Mutating a nanobody against a bacterial EndoU nuclease domain

The target is an EndoU nuclease domain-containing protein from Bacteroidota: MFPATWSNSKIMHAVSNVAINNQWVQQTGRAGAALTRSGHPVRFVVEGIYEGTKIRVIMTHTEIITAFTIR

The starting nanobody, numbered sequentially along its chain, is: QVQLVESGGGLVQTGGSLRLSCAASGRTSSTFTMGWFRQAPGKEREFVSSIIWFNGLTFYANSVKGRFTISRDNAKNTVYLQMNSLKAEDTAVYYCAAASIASFFRSPHDNMDYWGQGTQVTVSS

In silico complex, binder last:
């Protein structure tokens, strides 16, 4: 889980920081496509460390799906 | 506040090309993504293409992939949509749109903060 000392605002800042400073790795769909052939948004995984906490973000071209800490 | 001004729309024949421009002005320093949507009469507005500002990653609707190319000019805060091999179904009002970093990451279902007034593209045979 995120550090207990992090406010919701700090969590969102950390997630944003990871997303803009690390490589986006495509998980579904064809390169450059916004949607899979079945019409679902193409997903990306982005991982990075913010203030010692490793964070994984799952996102599409329009939104964050989820974000969580990893070991 | 960000203002978006589209240009480059018009009448073009099937198979032709057109380039749309969208200039952003105002408080543009926090822009996360810019892109294009279109709306044909009687249809819902649909996503066409977008570019993530900080890394240049581009996205296309499947219906335009391979025919349209989005690009940017960082110095001018401007995005372009090069539209090739135009078809009748590309006829629509094209809207430029932008989202800030804060909005994109704080509001998962509200991904565009600013919209231009639109530019008409008409593809005739």
């Amino acid at each position: 889980m995120f550090p207990a000392t992090w406010s919701n605002s700090k969590i969102m800042h950390a997630v944003s920081n990871v997303a803009i400073n690390n490589q986006w790795v495509q998980q579904t769909g064809r390169a450059g496509a916004a949607l899979t052939r079945s019409g679902h948004p193409v997903r990306f995984v982005v991982e990075g460390i913010y203030e010692g906490t490793k964070i994984r973000v799952i996102m599409t071209h329009t939104e964050i799906i989820t974000a969580f800490t990893i070991r | 506040q960000v203002q978006l001004v589209e240009s480059g729309g018009g009448l073009v024949q099937t198979g032709g090309s057109l380039r749309l421009s969208c200039a952003a002005s105002g408080r543009t320093s926090s822009t996360f993504t810019m892109g294009w949507f279109r709306q044909a009469p009687g249809k819902e507005r649909e996503f066409v293409s977008s570019i993530i500002w900080f890394n240049g990653l581009t996205f296309y609707a499947n219906s335009v992939k391979g025919r349209f190319t989005i690009s940017r000019d960082n110095a001018k805060n401007t995005v372009y949509l090069q539209m090739n091999s135009l078809k009748a179904e590309d006829t629509a009002v094209y809207y430029c749109a932008a989202a800030s970093i804060a909005s994109f990451f704080r509001s998962p279902h509200d991904n565009m903060d600013y919209w231009g007034q639109g530019t008409q593209v008409t593809v005739s045979s």

All structures and binding outcomes described here are computed predictions, not measurements.

The first design, Phe32Val + Ile52Val + Phe54Glu + Phe105Thr, ranks lower than the starting sequence and has no reliable binding pose. In the parent, Phe32 in CDR1 and Ile52 and Phe54 in CDR2 gather around target Trp24, while Phe105 in CDR3 lies against target Ser16, Ala19, Met59 and Ile64. Smaller or more polar side chains probably cover this largely hydrophobic surface less well.

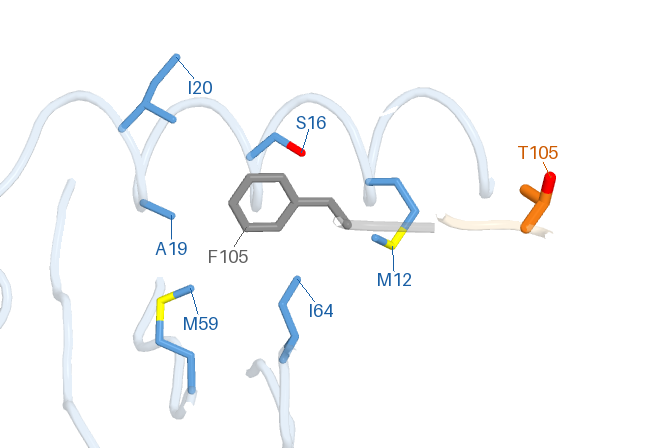
Phe105Thr overlaid on the parent pose near target Ser16, Ala19 and Ile64, with the old side chain gray, the new one orange and target residues blue. Here and below, any dashes link polar atoms that lie close in one sampled model; the discussion ignores those that don't recur across predictions.

Ser50Glu + Ile52Thr + Phe105Ala + Pro108Ile also ranks lower, with no dependable placement. Alanine removes the ring at 105, and threonine makes the contact with target Trp24 more polar. Glutamate adds charge where Ser50 grazes target His61, and losing Pro108, beside target Glu63, may loosen CDR3.

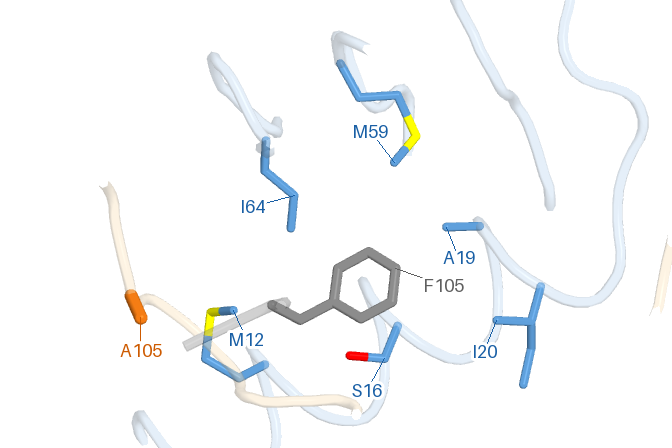
Phe105Ala overlaid on the parent pose near target Ser16, Ala19 and Ile64.

Phe54Met + Thr58Gly + Arg106Ser is predicted to be damaging. Parent Phe54 touches target Ala19, Ile20 and Trp24, whereas Thr58 and Arg106 only brush target Gly32 and Met12, respectively. Glycine could make CDR2 too flexible, but the pose is too uncertain to establish a cause.

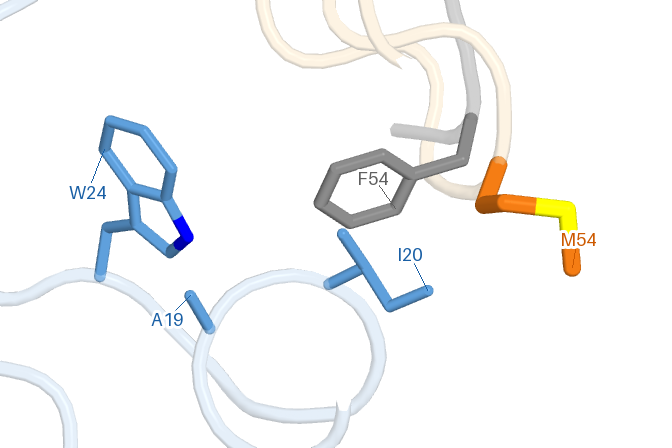
Phe54Met with target Ala19, Ile20 and Trp24.

Ser50Asn + Phe54Ser + Ala99Gln + Ser107Tyr ranks higher and becomes the parent sequence. The longer Asn50 hydrogen-bonds to target His61, including its backbone, where serine made only slight contact. Ser54 keeps contact with target Ile20 alone, so a ring is not essential there. In CDR3, Gln99 just reaches target Thr62, and position 107 still has no steady partner. The new hydrogen bonds are a plausible source of the gain, although no mutation is tested alone.

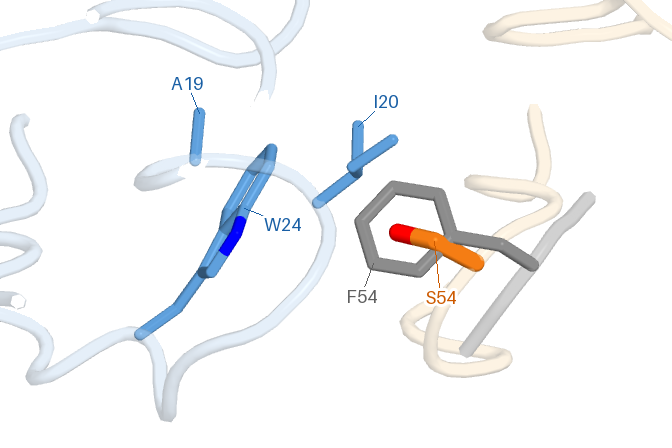
Phe54Ser with target Ala19, Ile20 and Trp24.

The design Phe32Tyr + Ser54Tyr + Phe104Asn + Phe105Tyr ranks much lower and lacks a credible pose. Parent Phe104 rests against target Met59, Thr62 and Glu63, and asparagine offers less nonpolar surface. Tyrosine restores bulk at 54 and adds hydroxyls at 32 and 105, which may be costly to bury without hydrogen-bond partners.

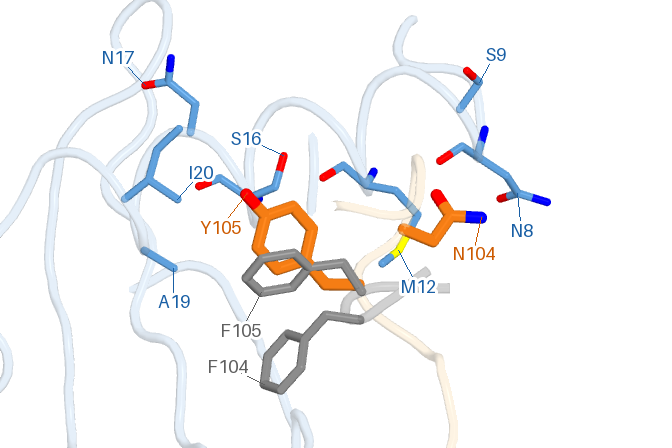
Phe105Tyr and Phe104Asn overlaid on the parent pose near target Met12, Ser16 and Ala19.

Phe32Met alone is predicted to be strongly advantageous and is carried forward. Methionine retains the ring's contacts with target Ile20 and Trp24, and binder Ile52 now also reaches target His61. A flexible hydrophobic chain may let the neighboring loops settle more closely, though this small change in contacts hardly explains so large a gain.

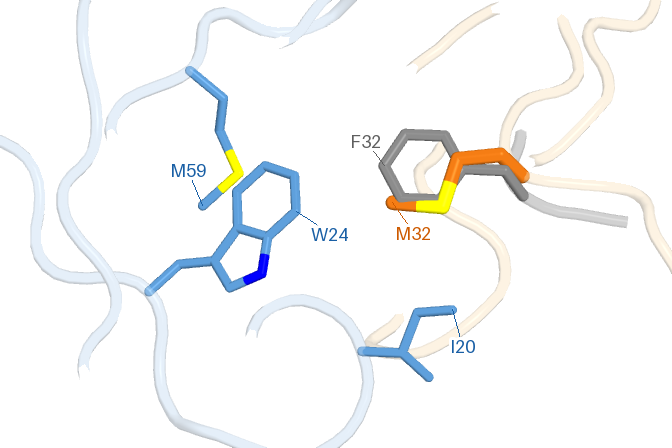
Phe32Met with target Ile20, Trp24 and Met59.

With Ile52Leu + Ser54Ala + Phe104Trp + Phe105Met, the design ranks far below the parent sequence, and its placement is uncertain. Parent Phe104 forms a backbone hydrogen bond with target Ile64, while Phe105 spreads across target Met12, Val15, Ser16, Ala19 and Ile64. All the replacements are hydrophobic, which suggests that shape matters as well. Tryptophan, for example, may crowd the backbone pairing.

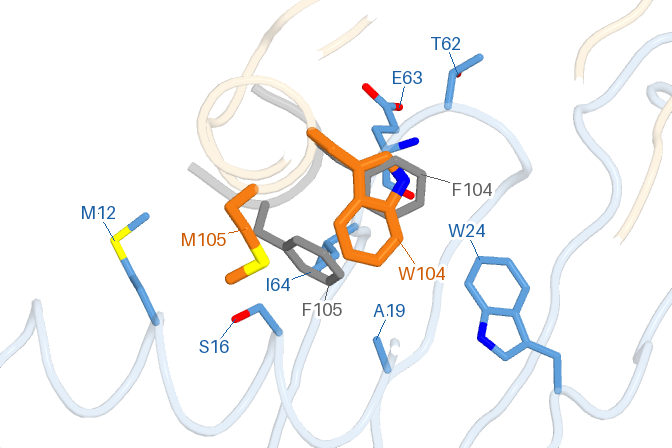
Phe104Trp and Phe105Met with target Met12, Ser16, Glu63 and Ile64.

Gln99Leu + Ile101Tyr + Phe105Glu + His109Asn, all in CDR3, is predicted to be severely damaging, leaving no trustworthy pose. Leucine cannot reproduce the hydrogen bond that Gln99 now makes to the backbone of target Thr62, and glutamate brings charge to the hydrophobic site of Phe105. Tyrosine adds bulk where Ile101 meets target Ile20. His109 only skims target Glu63, so its loss probably matters less.

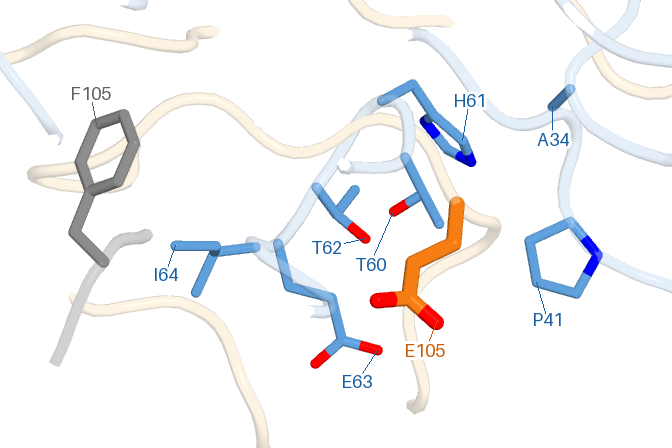
Phe105Glu overlaid on the parent pose, with target His61, Thr62, Glu63 and Ile64.

The single mutation Met32Leu ranks lower. Leucine loses target Trp24 and scarcely reaches target Ile20, while binder Ile52 loses target His61. A new contact between binder His109 and target Glu63 does not compensate. Position 32 seems to need reach, which methionine and phenylalanine have and the shorter, branched leucine lacks.

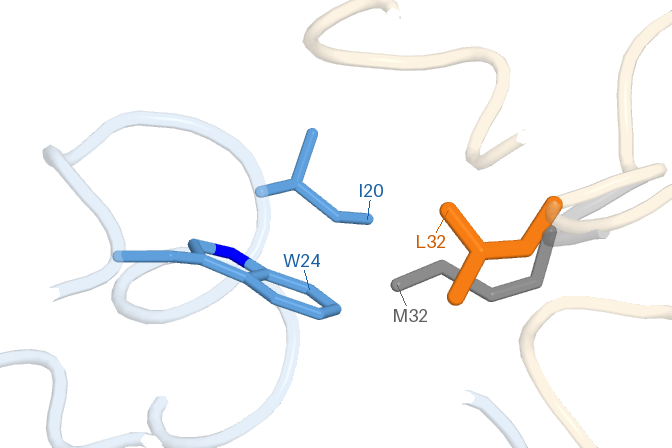
Met32Leu with target Ile20 and Trp24.

Ile52Gln + Ser54Ile + Asn55Leu ranks far lower, and no convincing complex emerges. Glutamine puts a polar amide where Ile52 bridges target Trp24 and His61. The other mutations add hydrophobic bulk where Ser54 meets target Ile20 and Asn55 grazes target Trp24, possibly distorting the CDR2 turn.

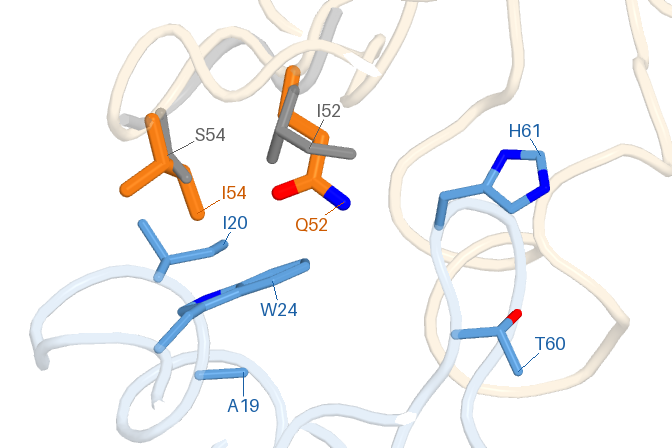
Ser54Ile and Ile52Gln overlaid on the parent pose near target Ile20, Trp24 and His61.

A large drop in rank follows Ile52Glu + Phe59Leu + Pro108Leu, again without a reliable pose. Parent Phe59, in CDR2, sits against target Phe44 and His61, and leucine lacks a flat face to present to these rings. A charge beside target Trp24 is another likely penalty, while Pro108 has little direct contact to lose.

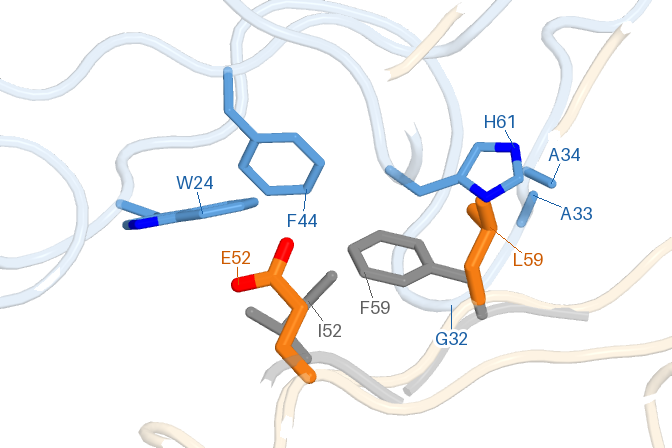
Phe59Leu and Ile52Glu overlaid on the parent pose near target Trp24, Phe44 and His61.

Phe104Leu is predicted to be tolerated, ranking about level with the parent sequence, which is retained. Leucine gives up target Met59 and Glu63, but touches target Thr62 and Ile64 and preserves the backbone hydrogen bond to the latter. Binder Gln99, Asn111 and Met112 gain contacts with target Thr62, while Phe105 loses target Ser16 and Ala19. These shifts appear to cancel, so position 104 need not be aromatic.

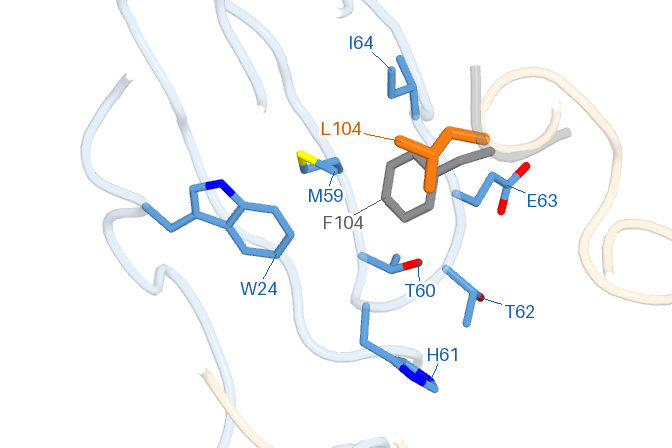
Phe104Leu with target Met59, Thr62, Glu63 and Ile64.

Asn50Asp + Ile52Tyr + Phe59His is predicted to be highly damaging and cannot be placed with confidence. All three parent residues contact target His61. Aspartate resembles asparagine in shape, but its charged side chain cannot donate a hydrogen bond to the target backbone. Tyrosine may overfill position 52, and histidine offers target Phe44 a more polar ring.

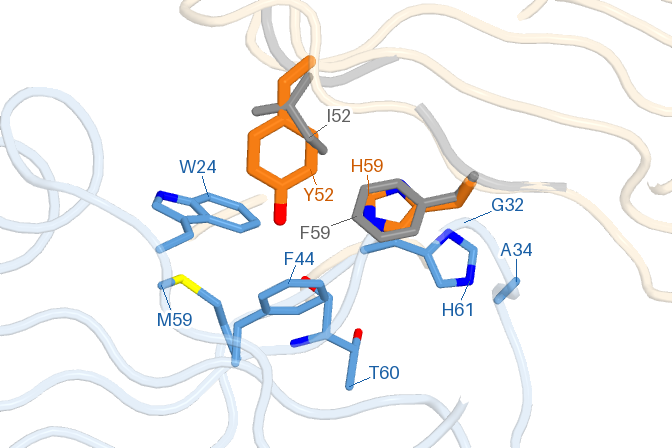
Phe59His and Ile52Tyr overlaid on the parent pose near target Trp24, Phe44 and His61.

The combination Met32Ile + Asn55Met + Phe59Leu + Arg106Leu ranks much lower, with an unreliable pose. Isoleucine, like leucine, may fall short of target Trp24, and position 59 again loses its ring. Asn55 at the edge of target Trp24 and Arg106 against target Met12 both become hydrophobic, but their individual effects cannot be separated.

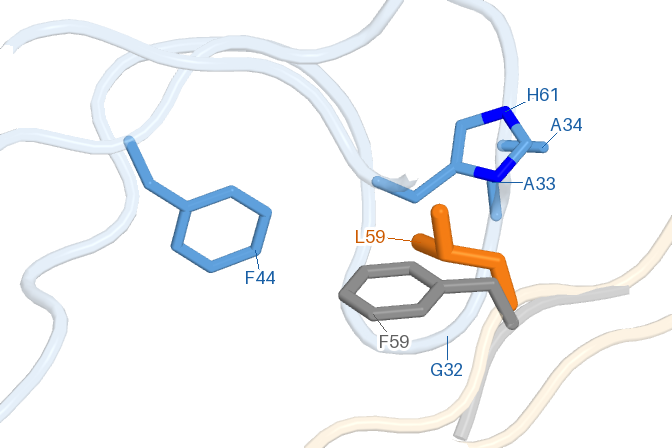
Phe59Leu overlaid on the parent pose near target Ala34, Phe44 and His61.

Met32Phe + Thr33Ser + Phe104Leu ranks higher and becomes the parent sequence. The restored Phe32 touches target Met59 as well as Ile20 and Trp24. Leu104 lies against target Glu63 and Ile64 with its backbone hydrogen bond intact, and Ser33 gives up a marginal contact with target His61. Elsewhere, Ser54 gains a hydrogen bond to the backbone of target Ile20, and Phe59 and Gln99 fit closer to target Ala34 and Thr62, while Ile52, Ile101 and Phe105 lose some contact.

Since methionine previously outranked phenylalanine at 32, and Phe104Leu alone was neutral, the benefit seems to depend on context. The smaller Leu104 may leave target Met59 available to Phe32, although a contribution from Ser33 cannot be excluded.

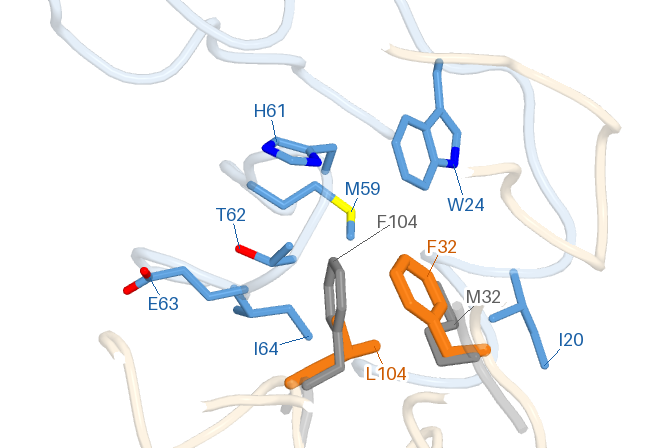
Phe104Leu and Met32Phe with target Ile20, Trp24, Met59 and Ile64.

Asn55Leu + Leu104Tyr + Phe105Val + Pro108Thr ranks far lower and yields no dependable pose. Valine is probably too small to span target Met12, Val15, Ser16 and Ile64 as Phe105 does, and tyrosine may crowd position 104. Asn55 and Pro108 touch the target only lightly, but could help shape their loops.

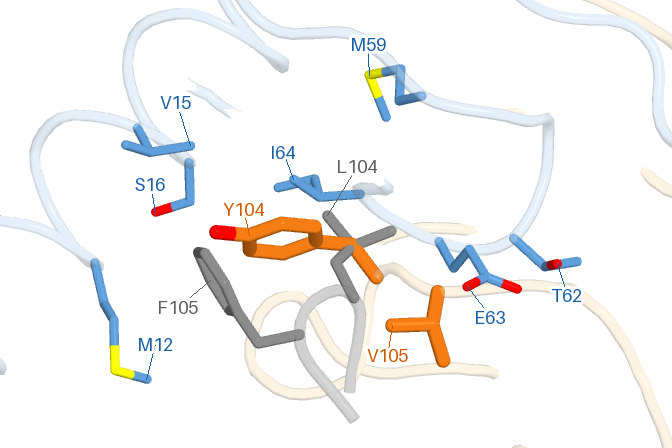
Leu104Tyr and Phe105Val overlaid on the parent pose near target Met12, Val15 and Ile64.

Asn50Tyr + Phe59Tyr + Asn111Met is predicted to be strongly damaging, with no credible placement. It removes the amides through which Asn50 and Asn111 hydrogen-bond to target His61 and the backbone of target Thr62. Both replacements are larger, and the extra hydroxyl at 59 may fit poorly among target Ala34, Phe44 and His61.

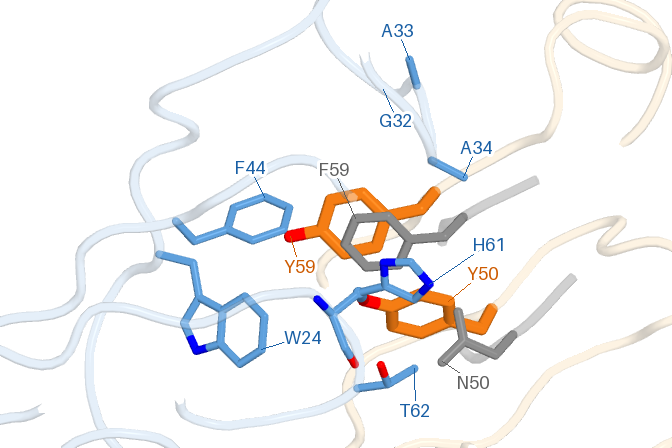
Phe59Tyr and Asn50Tyr with target Ala34, Phe44 and His61.

The best design carries Thr33Ser + Ser50Asn + Phe54Ser + Ala99Gln + Phe104Leu + Ser107Tyr. It ranks far above the starting nanobody and has a confidently predicted interface.

Its sequence is: QVQLVESGGGLVQTGGSLRLSCAASGRTSSTFSMGWFRQAPGKEREFVSNIIWSNGLTFYANSVKGRFTISRDNAKNTVYLQMNSLKAEDTAVYYCAAQSIASLFRYPHDNMDYWGQGTQVTVSS

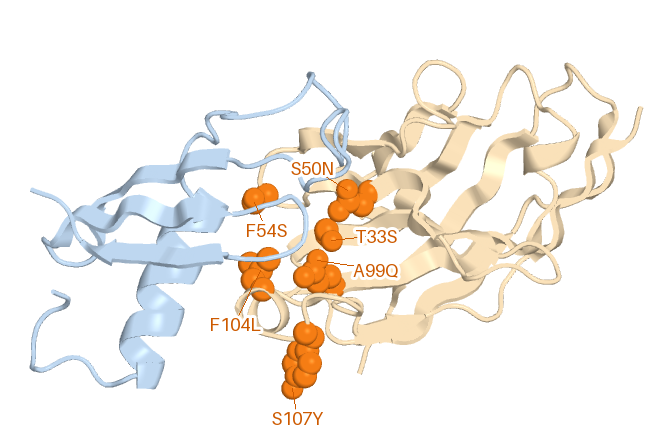
The final complex, with the target pale blue, the binder pale orange and side chains that differ from the start as orange spheres.

For this target, the predictions favor well-fitted hydrophobic side chains alongside hydrogen bonds to its backbone. Target Ile20 and Trp24 suit a long nonpolar residue at binder position 32, methionine or phenylalanine depending on context, with Ile52 and Leu57 also covering the tryptophan. Binder Phe47 and Phe59 meet target Ala34 and His61, with Phe59 reaching target Phe44, and Phe105 covers the target helix around Met12 and Val15. Position 104 accepts leucine or phenylalanine while pairing with the backbone of target Ile64.

The favored polar contacts come from the amides of Asn50, Gln99 and Asn111 at target His61 and Thr62, and from the small Ser54 at target Ile20. Framework residues Tyr60 and Lys65 hold the backbone of the target loop from Ala31 to Ala34. The predictions argue against short branched residues at 32, charge at the hydrophobic sites, loss of the amides, and replacement of Ile52, Phe59 or Phe105. Apart from Met32Leu, these warnings come from combined mutations, so they are less certain for any single position.